# Nanobody substitutions against a Nitrospirota outer membrane lipoprotein

Target lipoprotein: MEMKKSTWRKGVILSILALLLTSPLMAEENPYDKAVRAYMKKDFRTAVKYLKEYVAQKPDAQAYYLLGYALYKQKRHAESAKYFEEAYILDPNISPVITK

Starting nanobody, numbered sequentially along the chain: EVQLVESGGGQVETGGSLRLSCQASGSLSSLDTLAWFRQRPGKEREFVATILVGIGFKTYGSSVKGRFTISRDNAKSTVYLQMNSLKPEDTAVYYCYANRGRGESWGQGTQVTVSS

All structures and outcomes here were computed; nothing was measured in the lab.

## Asp32Glu/Ile55Thr

In CDR1, Asp32 formed a salt bridge with target Lys42, while Ile55 in CDR2 lay against target Tyr39 and Tyr69. The pair was computed to bind far more weakly. No reliable complex emerged to explain why, and the starting design remained the baseline.

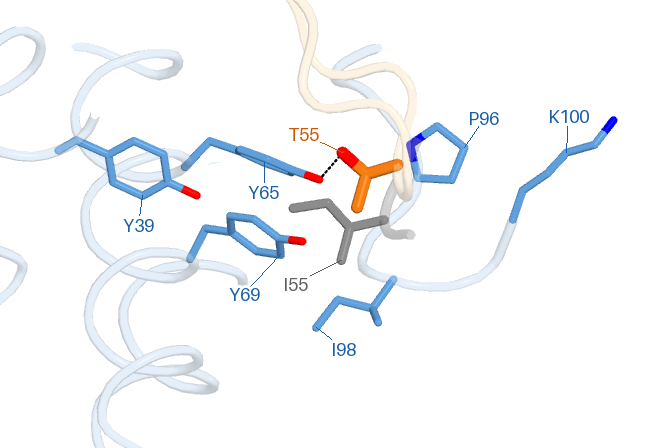
Ile55Thr near target Tyr39 and Tyr69, with the old side chain gray, the new orange and target residues blue. Here and below, any dashes link polar atoms that lie close in one sampled model; a bond that most other predictions lack is treated as absent in the text.

## Thr50Met/Ile55Thr

This step paired the same Ile55 substitution with one at CDR2's Thr50, which touched target Met40. Together they were predicted to help binding and became the baseline. Met50 reached target Tyr39 and Leu66, Thr55 only grazed the surface, and Phe57 gained a backbone hydrogen bond to target Ser95. Methionine's longer hydrophobic reach may have outweighed losing the Asp32 salt bridge.

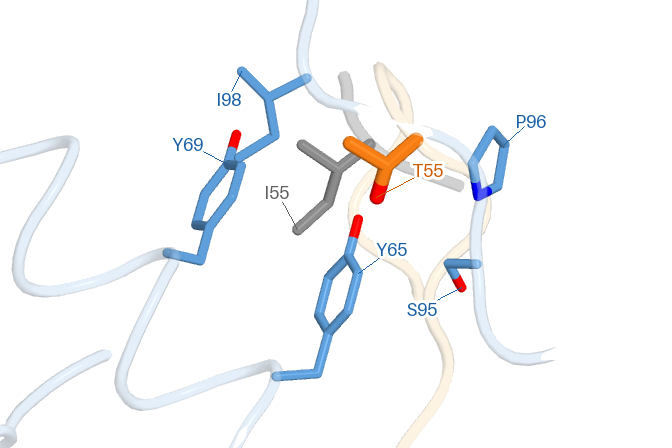
Ile55Thr near target Tyr65 and Tyr69, with the old binder laid onto the new pose.

## Thr33Tyr/Leu52Val

CDR1's Thr33 rested on target Met40, and CDR2's Leu52 on target Tyr39 and Tyr69. In the prediction, this form performed far worse than the baseline. Tyr33 spread across target Tyr39, Met40 and Lys42, but Val52 scarcely reached Tyr39, and Met50 left target Leu66. A bulky ring beside a shortened leucine probably unseated CDR2.

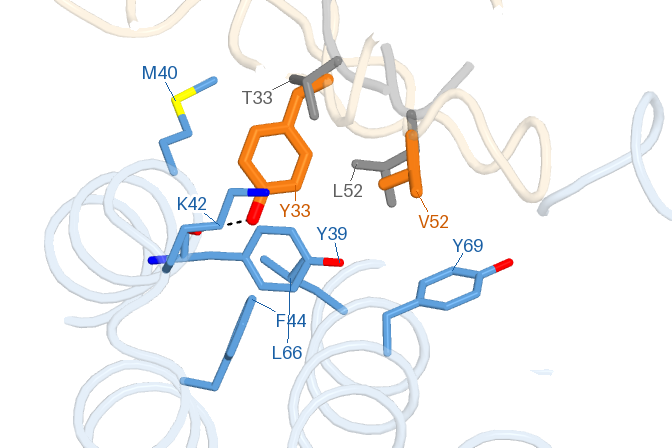
Thr33Tyr/Leu52Val beside target Tyr39, Met40 and Tyr69.

## Asp32Glu/Lys58Thr

Asp32 now had no steady partner, and CDR2's Lys58 made a backbone hydrogen bond to target Gln62. The variant's modelled hold was stronger, and both substitutions were kept. Glu32 formed a salt bridge with target Lys73, plausibly through its extra length. Thr58 preserved the backbone bond, and Thr55 gained a hydrogen bond to target Tyr65. The baseline now contained both substitutions from the first step, so their effect apparently depended on Met50, Thr58 or both.

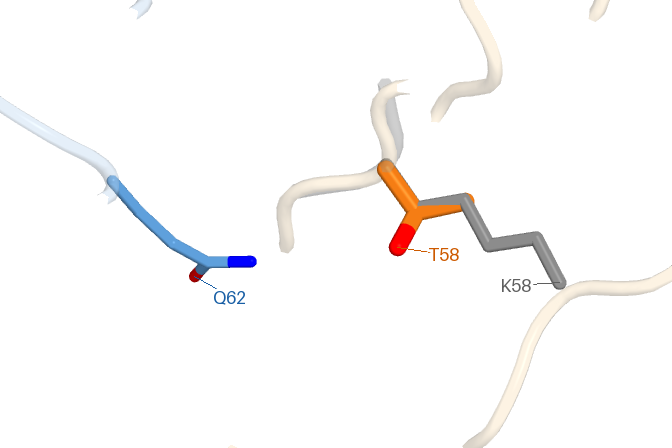
Lys58Thr beside target Gln62.

## Phe57Tyr/Tyr97Asn

CDR2's Phe57 nestled against target Gln62, Tyr65 and Leu66, and CDR3's Tyr97 against target Met40. The substitutions seemed, by computation, to hurt binding badly, leaving no credible pose. Burying a hydroxyl or removing an aromatic ring from the methionine could each have been costly.

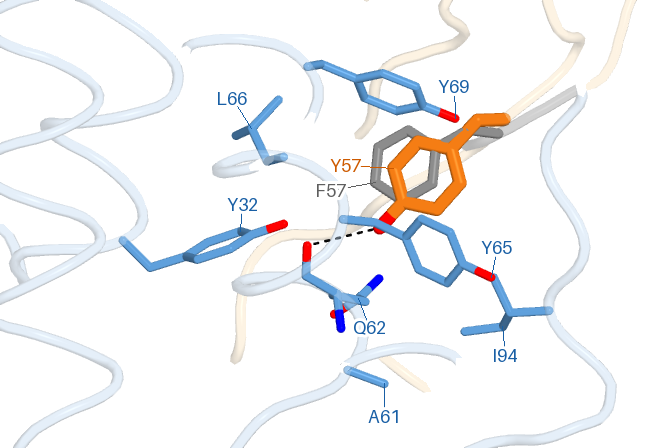
Phe57Tyr among target Gln62, Tyr65 and Leu66.

## Leu52Met/Thr55Ile

Leu52 spanned target Tyr39 and Tyr69, while Thr55 hydrogen-bonded to target Tyr65. Replacing them was predicted to be strongly unfavorable. Met52 retained only target Tyr39, Ile55 touched target Tyr69, and Met50 slipped from target Tyr39 and Leu66 to Met40. Isoleucine has no hydroxyl to offer, and the loop's packing seemed to suffer too.

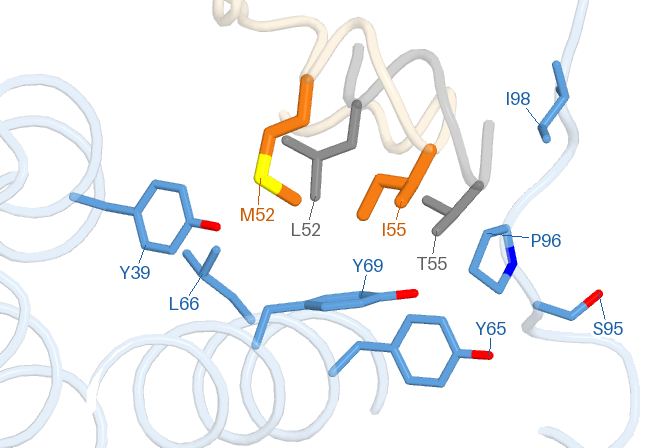
Leu52Met/Thr55Ile near target Tyr39, Tyr65 and Tyr69.

## Met50Thr/Thr58Leu

Met50 contacted target Tyr39 and Leu66, and Thr58 held target Gln62 through a backbone bond. Much weaker binding was computed, with no dependable pose. Shortening residue 50 presumably sacrificed hydrophobic contact, though Leu58 may have contributed.

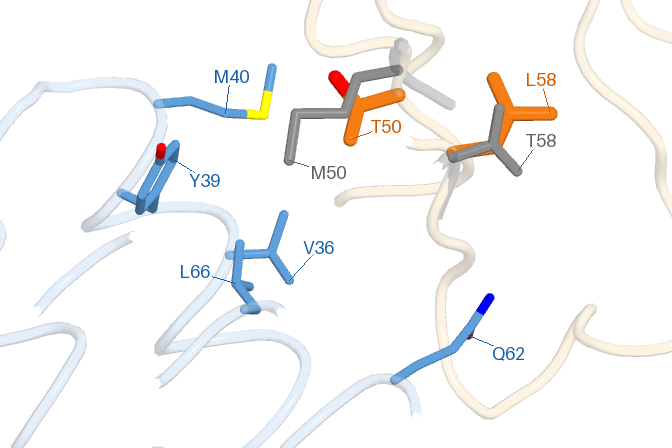
Met50Thr/Thr58Leu near target Tyr39, Gln62 and Leu66.

## Glu32Ala/Phe57Tyr

Glu32 paired with target Lys73, and Phe57 sat against target Gln62, Tyr65 and Leu66. These substitutions were predicted to hinder binding severely, and the complex could not be placed reliably. Alanine cannot form a salt bridge, while a second loss with Tyr57 cast suspicion on its hydroxyl.

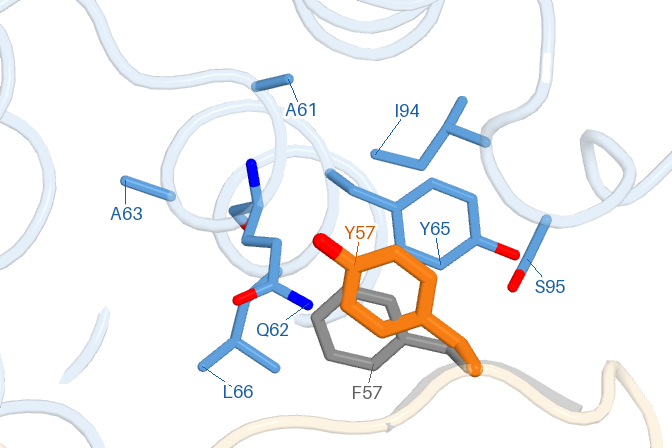
Phe57Tyr near target Gln62, Tyr65 and Leu66, with the variant laid onto the earlier pose.

## Asn99Leu/Gly101Leu

Both CDR3 residues merely brushed target Lys42. The double-leucine form performed far below the baseline in the model. Yet Leu99 packed against that lysine, Leu101 made a backbone hydrogen bond to it, and Thr33 gained a hydrogen bond to target Tyr39. These contacts did not explain the loss.

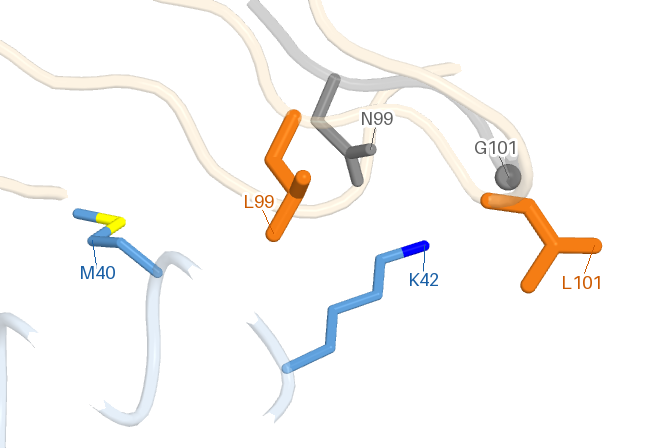
Asn99Leu/Gly101Leu beside target Met40 and Lys42.

## Gly56Glu/Gly101Leu

CDR2's Gly56 lightly touched target Ser95, as Gly101 did target Lys42. This variant's predicted grip was weaker. Neither new side chain found a steady partner, so the loops may have given up glycine's conformational freedom for nothing.

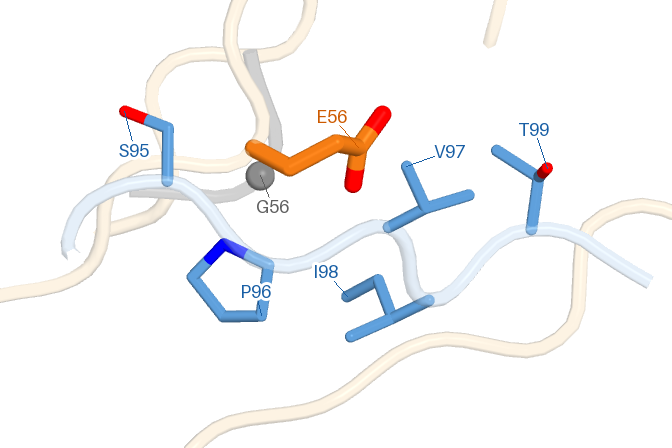
Gly56Glu near target Ser95 and Pro96.

## Gly54Ala/Asn99Asp

CDR2's Gly54 had no stable contact, and Asn99 only skimmed target Lys42. The pair appeared to help modelled binding and was carried forward. Asp99 formed a salt bridge with target Lys42, while Ala54 grazed target Tyr69 and Ile98. Adding a complementary charge without adding bulk was the likelier cause, though neither substitution was tested alone.

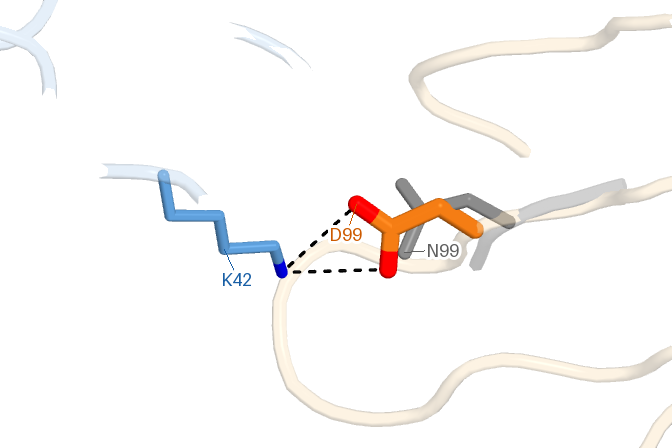
Asn99Asp beside target Lys42.

## Leu52Met/Phe57Arg

Leu52 still lay on target Tyr39 and Tyr69, and Phe57 on target Gln62, Tyr65 and Leu66. The combination was computed to be highly unfavorable and yielded no trustworthy pose. Arginine probably suited that largely nonpolar patch poorly, although Met52 had also accompanied an earlier loss.

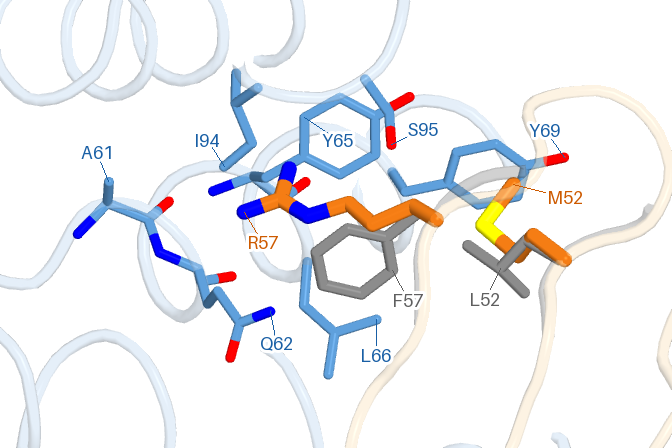
Leu52Met/Phe57Arg near target Tyr65, Leu66 and Tyr69, with the variant laid onto the earlier pose.

## Glu32Tyr/Thr58Trp

Glu32 supplied the salt bridge to target Lys73, and Thr58 the backbone bond to target Gln62. Computed binding fell sharply, with no convincing complex. Tyrosine removed the charge, and tryptophan may have crowded the backbone contact.

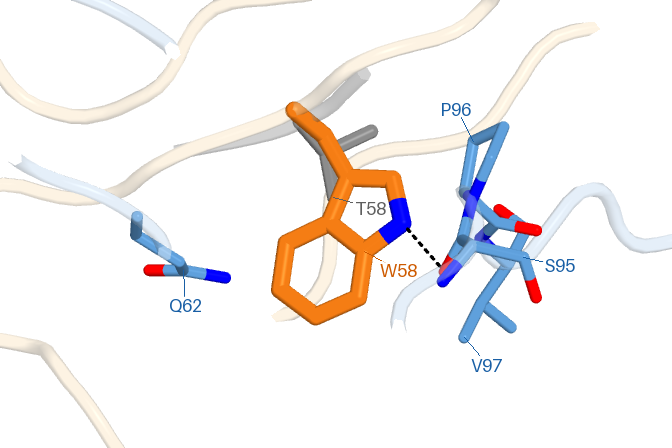
Thr58Trp near target Gln62 and Ser95.

## Glu32Leu/Gly101Pro

Glu32 engaged target Lys73, and Gly101 now made a backbone hydrogen bond to target Lys42. The substitutions were predicted to hinder binding. The pose shifted: Leu32 settled on target Tyr69 and Ile98, and Pro101 on target Tyr72, with a backbone bond to Lys73. Met50 and Leu52 both left target Tyr39, and the new contacts apparently failed to compensate.

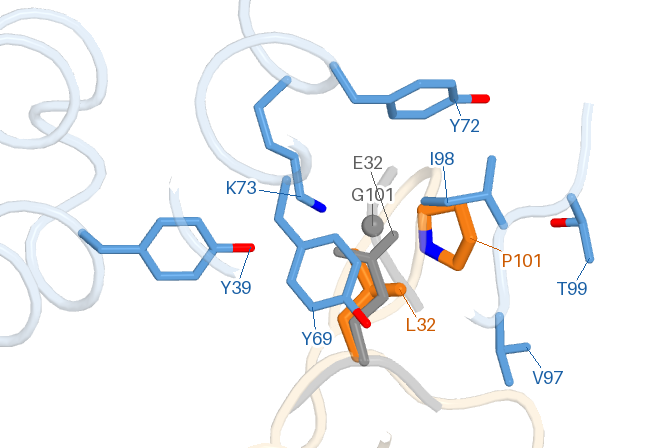
Glu32Leu/Gly101Pro near target Tyr69, Tyr72 and Lys73, with the old binder laid onto the new pose.

## Phe57Gln/Glu104Phe

Phe57 covered target Gln62, Tyr65 and Leu66, whereas CDR3's Glu104 hardly reached target Met40. This form fared far worse than the baseline in the prediction and lacked a reliable pose. Losing the well-packed ring seemed a likelier cause than altering the peripheral glutamate.

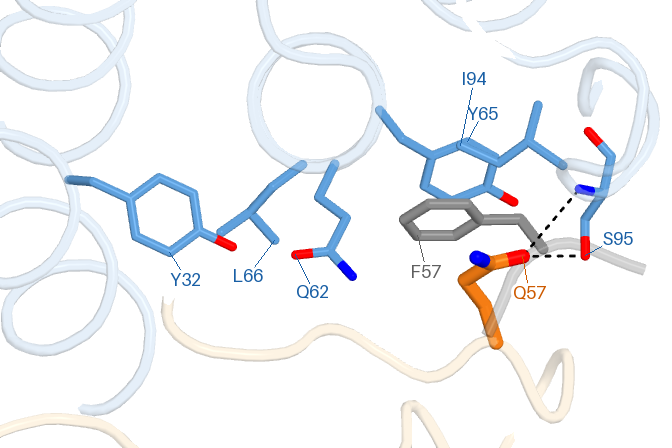
Phe57Gln among target Gln62, Tyr65 and Leu66.

## Thr55Ile/Gly101Ser

Thr55 hydrogen-bonded to target Tyr65 and touched target Ile98, while Gly101 made its backbone bond to target Lys42. The variant's modelled hold was much weaker. Ile55 leaned on target Tyr65 and Tyr69, Ser101 had no steady contact, and Phe57 lost its backbone bond to target Ser95. Hydrophobic packing seemingly could not replace the lost hydrogen bonds.

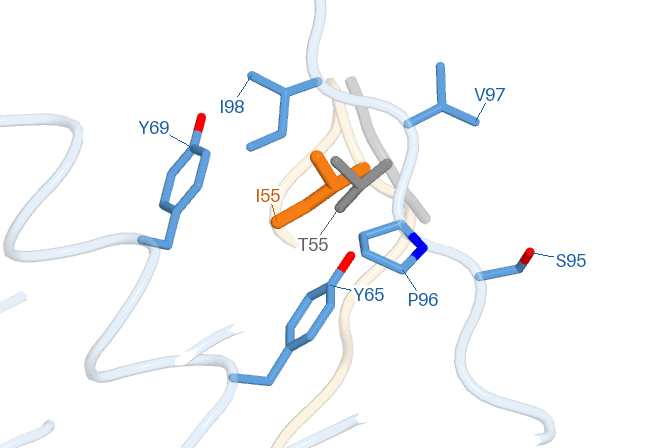
Thr55Ile near target Tyr65, Tyr69 and Ile98.

## The best design and what the target wants

The best design carried Asp32Glu/Thr50Met/Gly54Ala/Ile55Thr/Lys58Thr/Asn99Asp and was predicted to bind far better than the start, with a confidently modelled interface.

Final sequence: EVQLVESGGGQVETGGSLRLSCQASGSLSSLETLAWFRQRPGKEREFVAMILVATGFTTYGSSVKGRFTISRDNAKSTVYLQMNSLKPEDTAVYYCYADRGRGESWGQGTQVTVSS

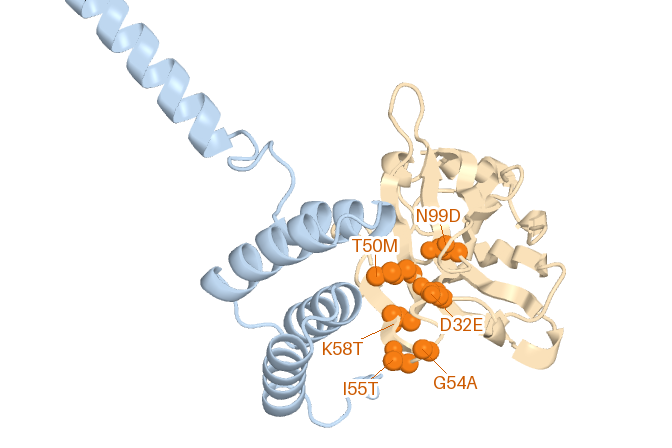
The final complex, with the target pale blue, the binder pale orange and side chains differing from the start as orange spheres.

The predictions favored a hydrophobic CDR2 core, with Met50, Leu52 and Phe57 covering target Tyr39, Tyr65, Leu66 and Tyr69. Binder Thr33, Phe37, Phe47 and Tyr97 surrounded target Met40. Around that core, the models favored acids at binder positions 32 and 99, facing target Lys73 and Lys42, and a small hydroxyl side chain at 55 for target Tyr65. Binder Thr59 and Ser62 added hydrogen bonds to target Tyr32 and Asp33.

The predictions argued against replacing binder Leu52, Phe57 or Gly101, removing the charge at 32, or adding bulk at 33, 56 or 58. Because substitutions always came in pairs, these single-position preferences remain inferences.